A binder for this site on bacterial dihydrofolate reductase has to deal with two kinds of chemistry at once: a hydrophobic cleft, and a rim of charged side chains and exposed backbone.

The target's sequence is MQISLIVAFTQNRVIGKNNQMPWHLPRDLAWFKRNTLNKPVIMGRKTFESIGRPLPNRSNIVLSRQPFVYEGVQWADSLQTALEFCRAAEEVMIIGGGELFKQSLPLADKLYLTEIQTALEGDTFFPEIDLDQWKIAEEEIVPADEKNAYACRFMVLEKIR

The starting binder is a nanobody with the sequence QWQLVESGGGLVQAGGSLRLSCTASGFTIGDYDVGWYRQTAGNEREWVAFIEEDGDTFYADSVKGRFTISRDNAKNTVYLQMNSLKPEDTAVYYCAAKRSLFSAGLHWGQGTPVTVSS

Predicted starting complex, target first:
Amino acid sequence: MQISLIVAFTQNRVIGKNNQMPWHLPRDLAWFKRNTLNKPVIMGRKTFESIGRPLPNRSNIVLSRQPFVYEGVQWADSLQTALEFCRAAEEVMIIGGGELFKQSLPLADKLYLTEIQTALEGDTFFPEIDLDQWKIAEEEIVPADEKNAYACRFMVLEKIR
Amino acid sequence: QWQLVESGGGLVQAGGSLRLSCTASGFTIGDYDVGWYRQTAGNEREWVAFIEEDGDTFYADSVKGRFTISRDNAKNTVYLQMNSLKPEDTAVYYCAAKRSLFSAGLHWGQGTPVTVSS
């Protein structure tokens, strides 16, 4: 089973401000949907509360220390337990938030990255990545347009052993 | 200036139909993910149906096959067609709009009550 992270962050590595993304980029949302569909997704409780519903066509696993009951969601009290729920899957997608990314990055086999070509103020950040440990398997730079205020660099990184 | 206004609620007998409307003013509804939630007394709001910015629609299991969400961008309005209504569908129905999948909150309407009698 591959453990993958999917994250969008700015050039100054911001992923959030006040428990939300400080941008709206439909192209990034399409990338997110395309790469998470039909795969288990693991998220923290604050991330689930920001989304406000289960993500359809994906197994939704929510991490929290206290029991959590919601239609369409499977609760886990630890990342290890969440990963055990996913052992039959080929790939599991970790979608945030910031504490879960920090905890899971050492375990990751694959990264789906969106680098947003701007710097923004924020209070939550994605960890630095040692690029000597990662091979760029896919890369695409897409310019800003009428609906997407910033250019984006989309990357898929695979762990070098 | 940003408003969502629900309408179309009321009293209906079991097996009947209602169409709820959610009209936006001050913004373009088609640029948002828009959904319907419902709330019964003493409970949290639960999601019912969502239409994403790209037009994809999704439903809670409890309403699949009976409810249809749709959008009319020319009228800046999202609809919830509710068919084969059951007493357990009795609730206050809220429209909510969401600009980003990971936004911290939803922009809510005022709610429209629906009562389904047996």
């Amino acid at each position: 089973m591959q453990i993958s992270l999917i994250v969008a962050f700015t050039q100054n590595r911001v992923i959030g401000k006040n428990n939300q993304m400080p941008w709206h980029l439909p192209r990034d949302l399409a990338w997110f949907k395309r790469n998470t569909l039909n795969k288990p997704v693991i998220m923290g409780r604050k991330t689930f509360e920001s989304i406000g519903r289960p993500l359809p066509n994906r197994s939704n696993i929510v991490l929290s220390r206290q029991p959590f009951v919601y239609e369409g969601v499977q609760w886990a009290d630890s990342l290890q337990t969440a990963l055990e729920f996913c052992r039959a899957a080929e790939e599991v997608m970790i979608i945030g938030g910031g504490e879960l990314f920090k905890q899971s990055l050492p375990l990751a086999d694959k990264l789906y990255l969106t680098e947003i070509q701007t710097a923004l103020e924020g209070d939550t950040f994605f960890p630095e990545i040692d690029l000597d440990q990662w091979k760029i398997a896919e890369e695409e730079i897409v310019p800003a347009d009428e609906k997407n205020a910033y250019a984006c660099r989309f990357m898929v990184l695979e762990k070098i052993r | 200036q940003w408003q969502l206004v629900e309408s179309g609620g009321g009293l209906v007998q079991a097996g009947g139909s209602l169409r709820l409307s959610c009209t936006a003013s001050g913004f373009t509804i088609g640029d948002y993910d828009v959904g319907w939630y419902r709330q019964t007394a003493g409970n949290e709001r639960e999601w019912v149906a969502f239409i994403e910015e790209d037009g994809d629609t999704f439903y809670a299991d409890s309403v699949k096959g009976r409810f249809t969400i749709s959008r009319d961008n020319a009228k800046n309005t999202v609809y919830l067609q509710m068919n084969s209504l059951k007493p357990e569908d009795t609730a206050v129905y809220y429209c909510a709009a969401k600009r980003s999948l990971f936004s911290a909150g939803l922009h809510w309407g005022q709610g429209t009550p629906v009562t389904v009698s047996s």

Residues are numbered sequentially along each chain, not by an antibody scheme. Every structure here is predicted, and every effect on binding is computed from those structures rather than measured.

At the start, the binder's CDR3 puts Leu101 and Phe102 into the cleft, against target Phe32 and its neighbours. In CDR2, Glu52 forms salt bridges with target Lys33 and Arg53, and binder Asp56 pairs with the same lysine. The framework also takes part, through Tyr37 and Trp47.

Would you say Arg99Gln + Ser103Asn pushes the binder's affinity up or down? Neither direction, the prediction suggests. Gln99 keeps the backbone hydrogen bond to target His24 but loses the arginine's packing there. Asn103 packs against target Gln20 and Met21 and bonds to the latter's backbone, where serine made only glancing contact. Gains and losses may cancel, and the starting design stays.

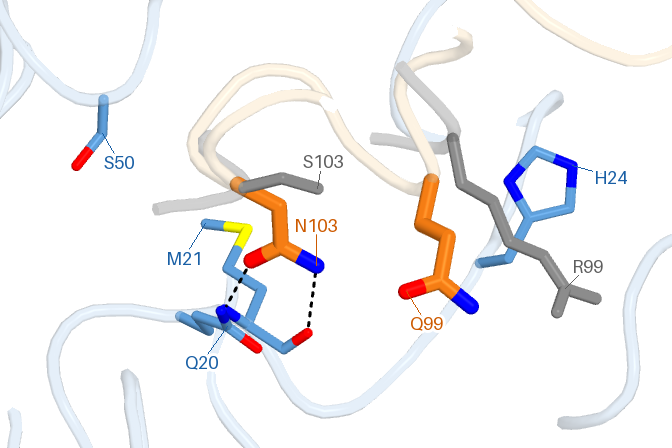
Arg99Gln + Ser103Asn near target Gln20, Met21, His24 and Ser50, with old side chains gray, new ones orange and target residues blue. Throughout, dashed lines are the polar contacts of just the one model drawn; the description keeps to bonds found in a majority of the models.

Were the binder to carry Phe58Asp + Phe102Leu, how would it fare? Likely on par with the start, so neither substitution is kept. Asp58 still rests on target Pro56. Leu102 gives up the ring's contact with target Phe32, but adds packing against target Ser50 and a backbone hydrogen bond to Met21, perhaps an even trade.

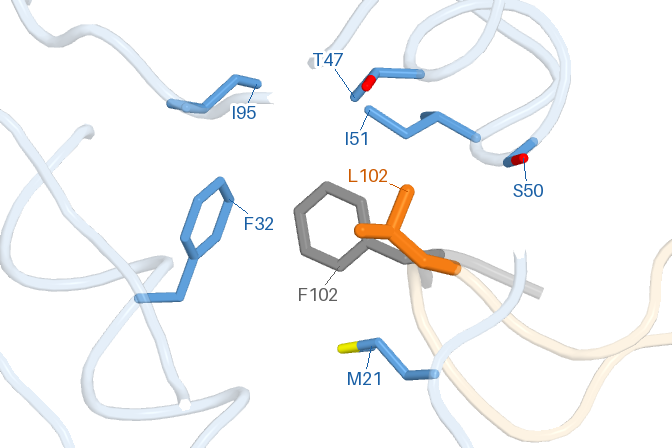
Phe102Leu among target Met21, Phe32, Ser50 and Ile51.

Can you tell whether the Phe58Val mutant loses or gains affinity? Neither is predicted, and the start remains the best design so far. Valine lies against target Pro56 as phenylalanine and aspartate do, so this contact seems not to need a ring.

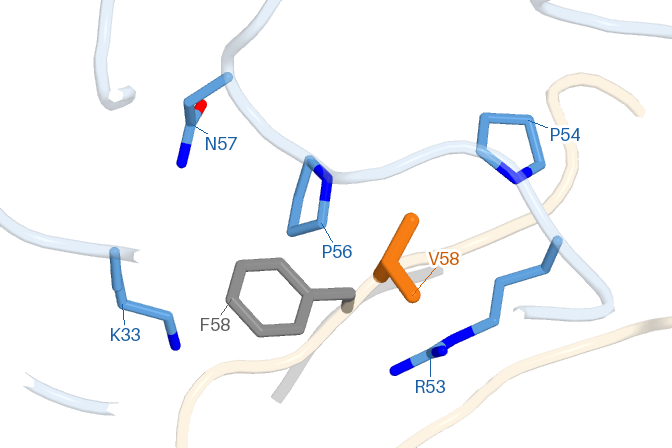
Phe58Val beside target Pro54, Pro56 and Asn57.

Which way do you think Asp54Tyr + Lys98Thr moves affinity? Down, by prediction, and the pair is dropped. Beforehand, binder Lys98 hydrogen-bonds to the backbone of target Ser50 and Ile51, while binder Asp54 only grazes target Lys33. Threonine may be too short to make those bonds, but the mutant cannot be placed reliably on the target, and neither substitution can be blamed alone.

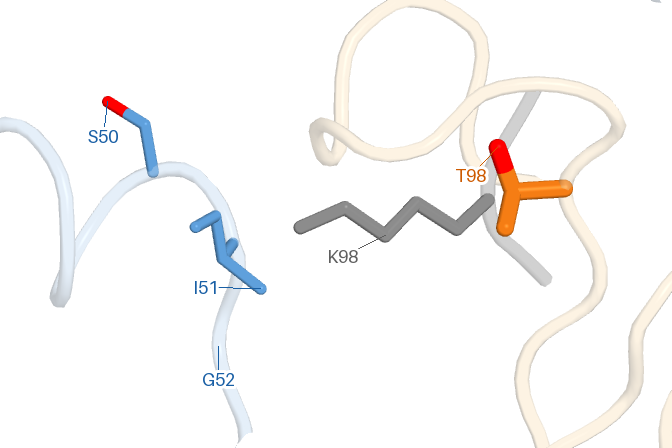
Lys98Thr with target Ser50, Ile51 and Gly52.

How would a binder carrying Glu53Phe + Arg99Tyr compare with the start? Likely better, and it becomes the best design so far. Glu53 hardly reaches the target, whereas Phe53 settles on target Leu29 and Ala30. Tyr99 retains the contacts with target His24 and adds Trp23. Elsewhere, binder Asp31 gains a salt bridge to target Lys147. Covering more nonpolar surface plausibly helps, though this mutant cannot separate the two substitutions.

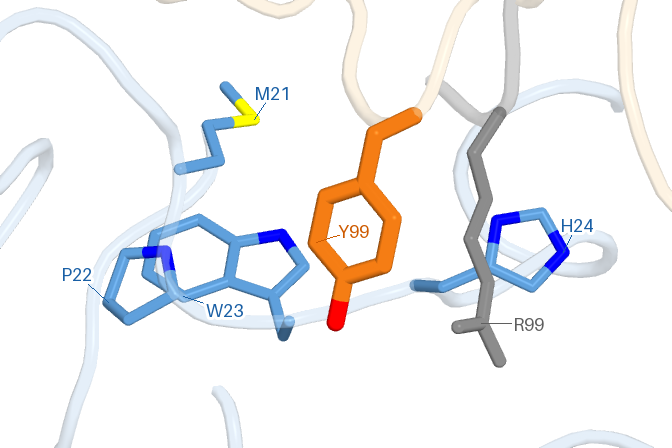
Arg99Tyr along target Met21, Pro22, Trp23 and His24.

Does the Ala104Ser mutant gain or lose affinity against this new design? The computed result is neither, so alanine stays. Its backbone hydrogen bond to target Asn19 fades to a light touch with serine, while binder Lys98 and Ser100 pick up bonds to the target's backbone that may compensate.

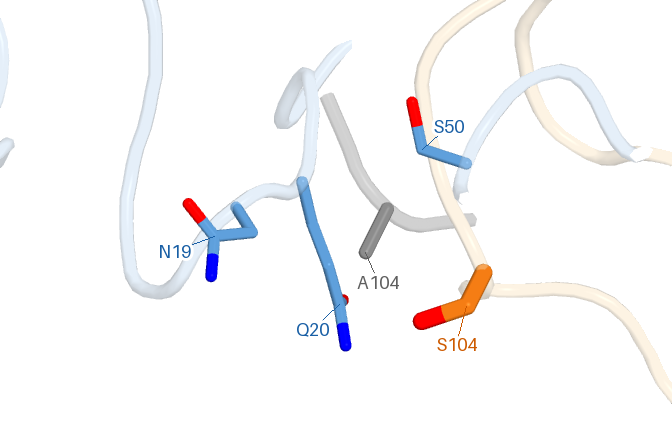
Ala104Ser near target Asn19, Gln20 and Ser50.

What is your guess for Phe53Ser, affinity up or down? Neither direction, as modelled, and Phe53 is retained. Serine loses the packing against target Leu29 and Ala30, but binder Leu101 now reaches that leucine. The ring thus looks dispensable, which hints that Tyr99 matters more in the earlier pair.

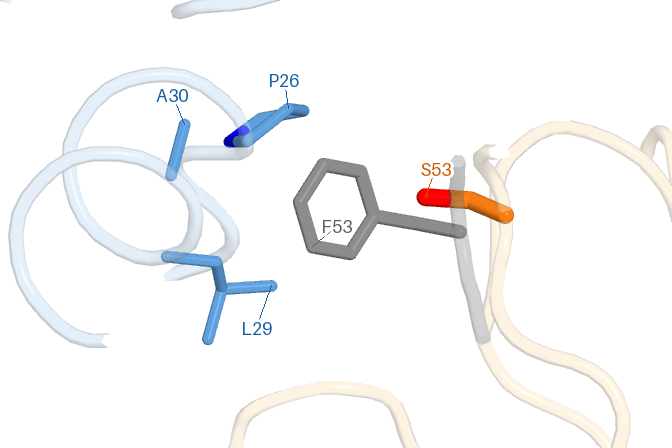
Phe53Ser facing target Pro26, Leu29 and Ala30.

Suppose the binder carried Asp33Trp: how would it do? Likely far worse than the best design so far, and it is set aside. Both side chains merely brush target Arg53, so the contacts do not explain the drop. Losing a negative charge near that arginine is one possible cause, and added bulk another.

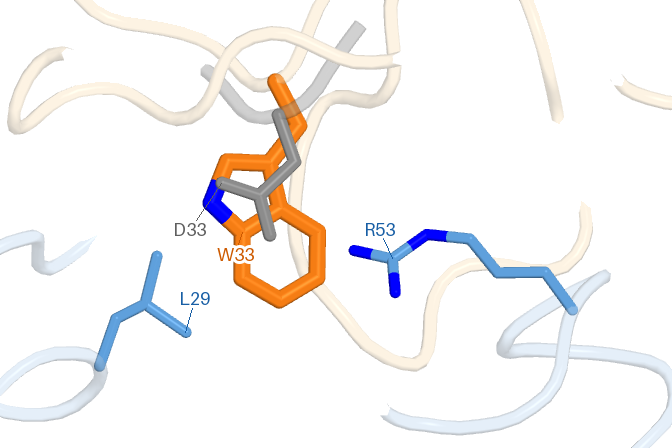
Asp33Trp with target Leu29 and Arg53.

Would you expect the Phe50Asp + Glu52Trp mutant to lose or gain affinity? It is predicted to lose, and is discarded. Asp50 replaces packing against target Arg53 with a salt bridge. Trp52 gives up the bridges to target Lys33 and Arg53 and leans on Pro56 instead. The new ion pair apparently cannot replace a ring and an acid working together on the arginine.

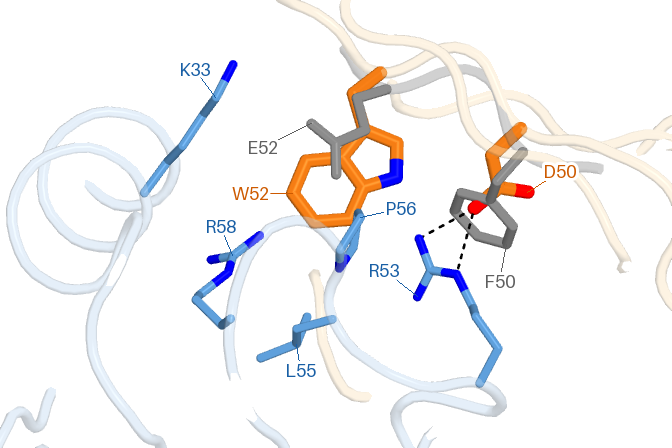
Phe50Asp + Glu52Trp around target Lys33, Arg53 and Pro56.

Does Ala104Thr push affinity up or down? Neither way in the prediction, so it is not carried forward. Threonine exchanges the backbone bond to target Asn19 for packing against Ser50. As with serine, a fairly small side chain seems to be tolerated here.

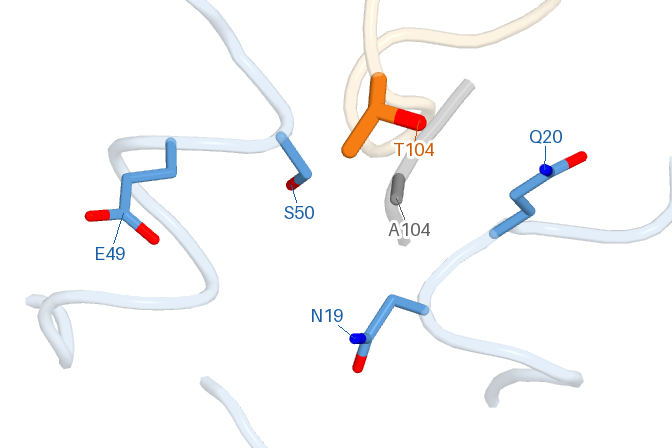
Ala104Thr near target Asn19, Gln20, Glu49 and Ser50.

With Ser100Tyr, how would the binder fare against the best design so far? Likely about the same, and serine stays. Where serine packs against target Met21, tyrosine also bonds to its backbone and spreads over target Pro22 and Trp23. Binder Phe102 loses its own contact with that methionine, which may offset the gain.

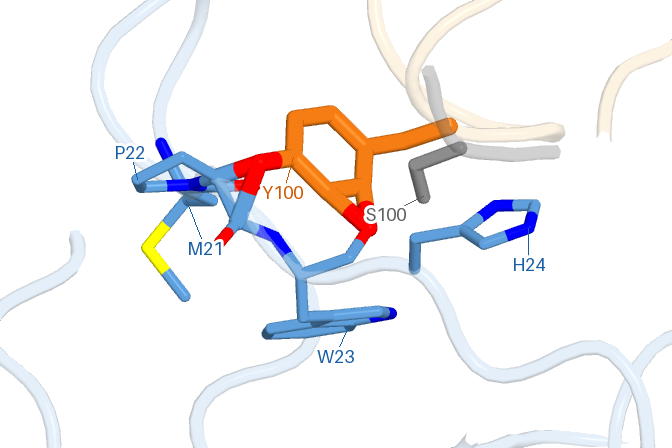
Ser100Tyr along target Met21, Pro22, Trp23 and His24.

Is affinity lost or gained in the Asp56Glu mutant? A gain is predicted, making this the best design so far. Both acids form a salt bridge with target Lys33, but glutamate's extra methylene may let the charges meet more comfortably. Contacts also change elsewhere: binder Phe53 now packs against that lysine and binder Trp47 against target Tyr70, while binder Tyr99 loses its backbone bond to target His24.

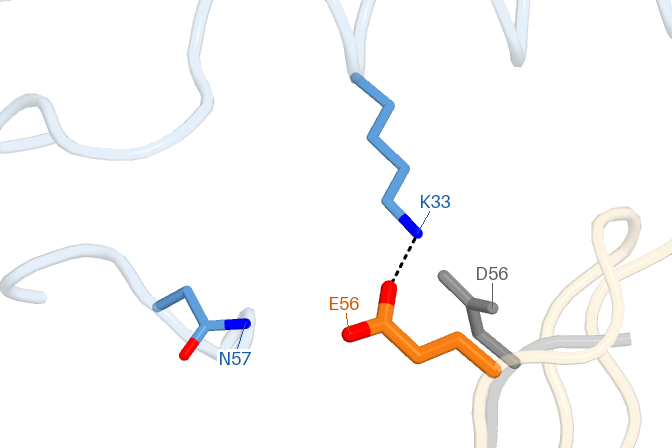
Asp56Glu beside target Lys33 and Asn57.

In your view, does Asp33Met raise or lower affinity? It lowers the predicted affinity and is rejected. By now binder Asp33 forms a salt bridge with target Arg53. Neutral methionine cannot, and only skims target Leu29 as the binder shifts position. Since a flexible chain and a bulky ring both do worse here, the missing charge is the likely common cause.

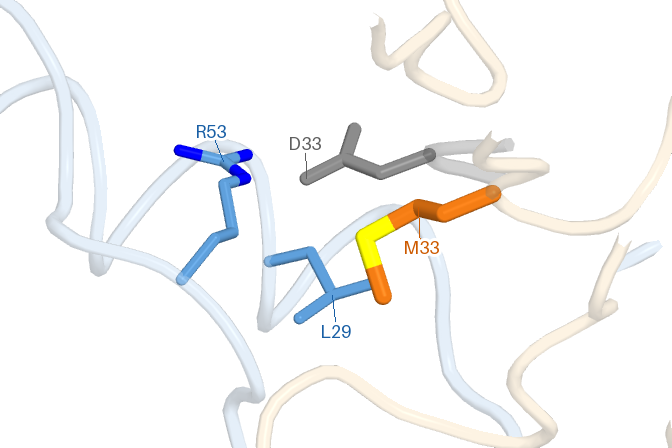
Asp33Met with target Leu29 and Arg53.

Were the binder given Ala104Ile, how would it compare? Likely worse, so alanine stays again. Alanine now only brushes target Asn19 and Ser50, whereas isoleucine presses against Asn19, Gln20 and Met21. Meanwhile binder Phe102 trades target Ala8 and Trp23 for Phe32 and Ile95. Isoleucine, larger and greasier than the tolerated serine and threonine, may disturb how the loop sits.

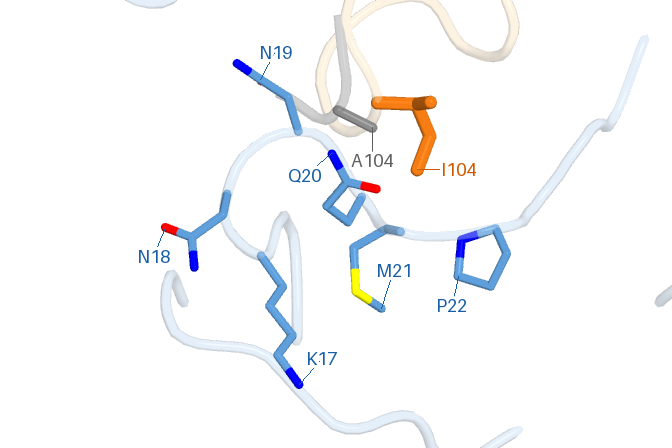
Ala104Ile beside the target loop from Lys17 to Pro22.

Can you say whether the Phe102Pro mutant loses or gains affinity? It gains a great deal in the prediction and becomes the best design so far. Phenylalanine at this stage reaches target Ala8, Ile15, Trp23 and Ile116, while proline sits against Phe32 and Ile51. Binder Ser100 gains packing and a backbone hydrogen bond with target His24, and binder Lys98 packs against target Ile51 while losing its bond to Ser50. Proline restricts the backbone, so it may hold CDR3 in a shape that suits the cleft.

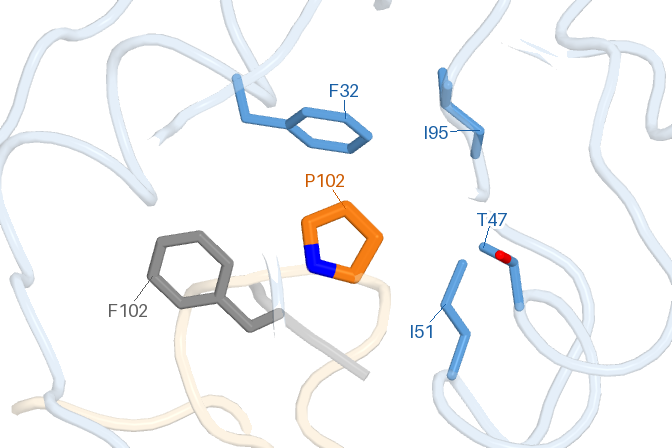
Phe102Pro among target Phe32, Thr47, Ile51 and Ile95, with the old binder laid onto the new pose.

Where does Leu106Gln send affinity, up or down? Far down, as computed, and leucine is kept. Leucine only lightly touches target Ser50, Ile51 and Gly52, and glutamine only Ser50, so direct contacts explain little. However, binder Ser100 loses its hydrogen bonds to target His24 and Leu25, suggesting that the hydrophobic leucine supports the loop's shape.

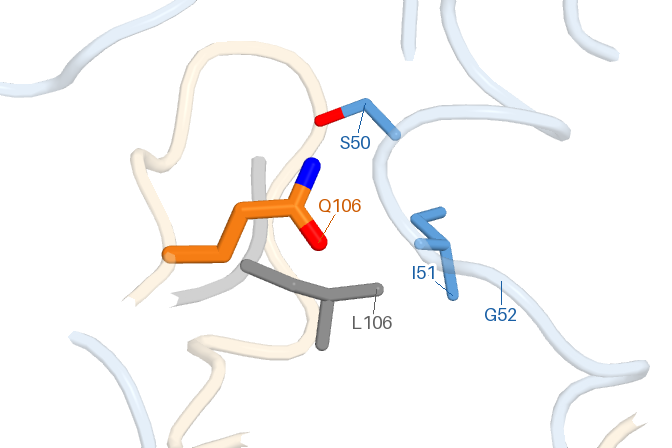
Leu106Gln near target Ser50, Ile51 and Gly52.

How would the binder fare with Phe50Trp? Likely worse than the best design so far, so phenylalanine remains. Either ring packs against target Arg53, but with tryptophan, binder Ser100 loses target His24 and binder Lys98 stops packing against target Ile51. The larger ring may nudge the interface enough to unsettle CDR3, despite some new contacts elsewhere.

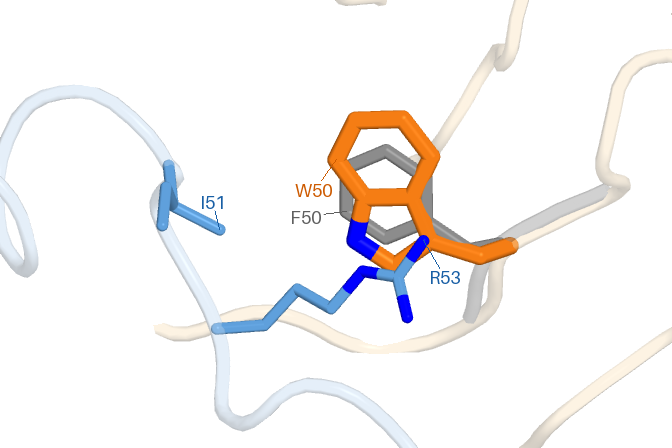
Phe50Trp with target Ile51 and Arg53.

Do you expect a loss or a gain of affinity for the Leu101Trp + Gly105Val mutant? A large loss is predicted, and the pair is not kept. Leu101 lies against target Ala8 and Trp23, whereas tryptophan meets Phe32, Ile51 and Leu55. Val105 packs against target Gln20, where glycine only grazed Ser50. Binder Tyr32 and Ser100 both lose their hold on target His24. Bulk in the cleft or the loss of glycine's flexibility could be responsible, and the two cannot be told apart.

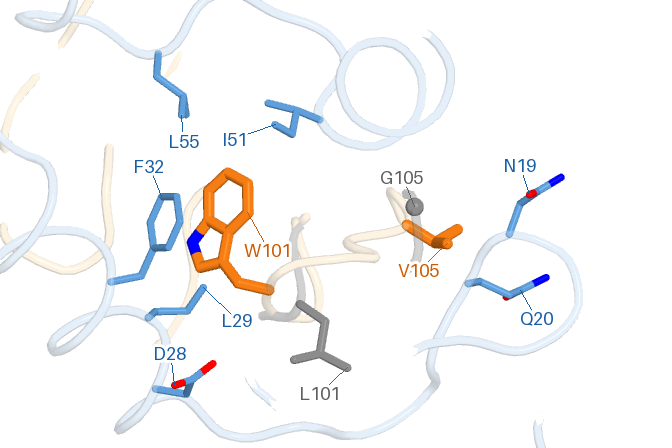
Leu101Trp + Gly105Val among target Gln20, Leu29, Phe32, Ile51 and Leu55.

The best design overall carries Glu53Phe + Asp56Glu + Arg99Tyr + Phe102Pro. It is predicted to bind far better than the start, with a confidently modelled interface.

Its sequence is QWQLVESGGGLVQAGGSLRLSCTASGFTIGDYDVGWYRQTAGNEREWVAFIEFDGETFYADSVKGRFTISRDNAKNTVYLQMNSLKPEDTAVYYCAAKYSLPSAGLHWGQGTPVTVSS

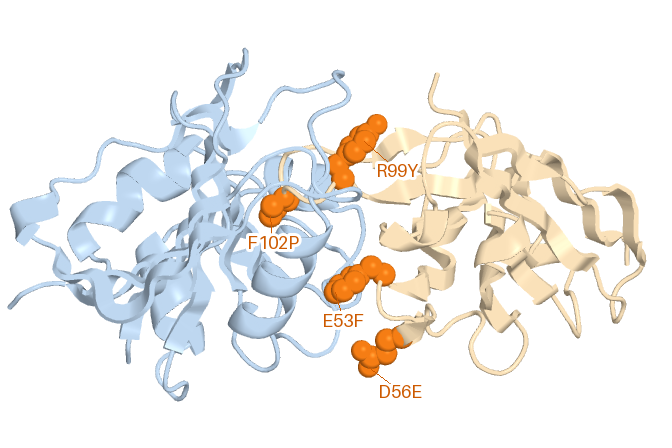
The whole final complex, with the target pale blue, the binder pale orange and the side chains that differ from the start as orange spheres.

For this target, the predictions favor acidic side chains facing the basic rim. Binder Asp33 and Glu52 pair with target Arg53, and binder Glu52, Asp54 and Glu56 with target Lys33, glutamate being preferred to aspartate at 56. Binder Asp31 adds a bridge to target Lys147. Binder Trp47 and Phe50 supply rings that pack against the arginine, with phenylalanine favored over tryptophan at 50.

In and around the cleft, they favor a CDR3 with Tyr99 over target Met21 and Pro22, Leu101 against target Ala8 and Trp23, and above all a compact proline at 102 against target Phe32 and Ile51. In this arrangement binder Ser100 bonds to target His24 and Leu25, and binder Lys98 rests on target Ile51. Binder positions 53 and 58 appear more forgiving, and 104 accepts small side chains.

The predictions argue against removing the acid at binder position 33, replacing Leu106 with polar glutamine or enlarging 104 to isoleucine, and against the pairs Asp54Tyr + Lys98Thr, Phe50Asp + Glu52Trp and Leu101Trp + Gly105Val. Extra contacts alone are a poor guide here: the favored design keeps the charges paired at the rim and CDR3 seated in the cleft.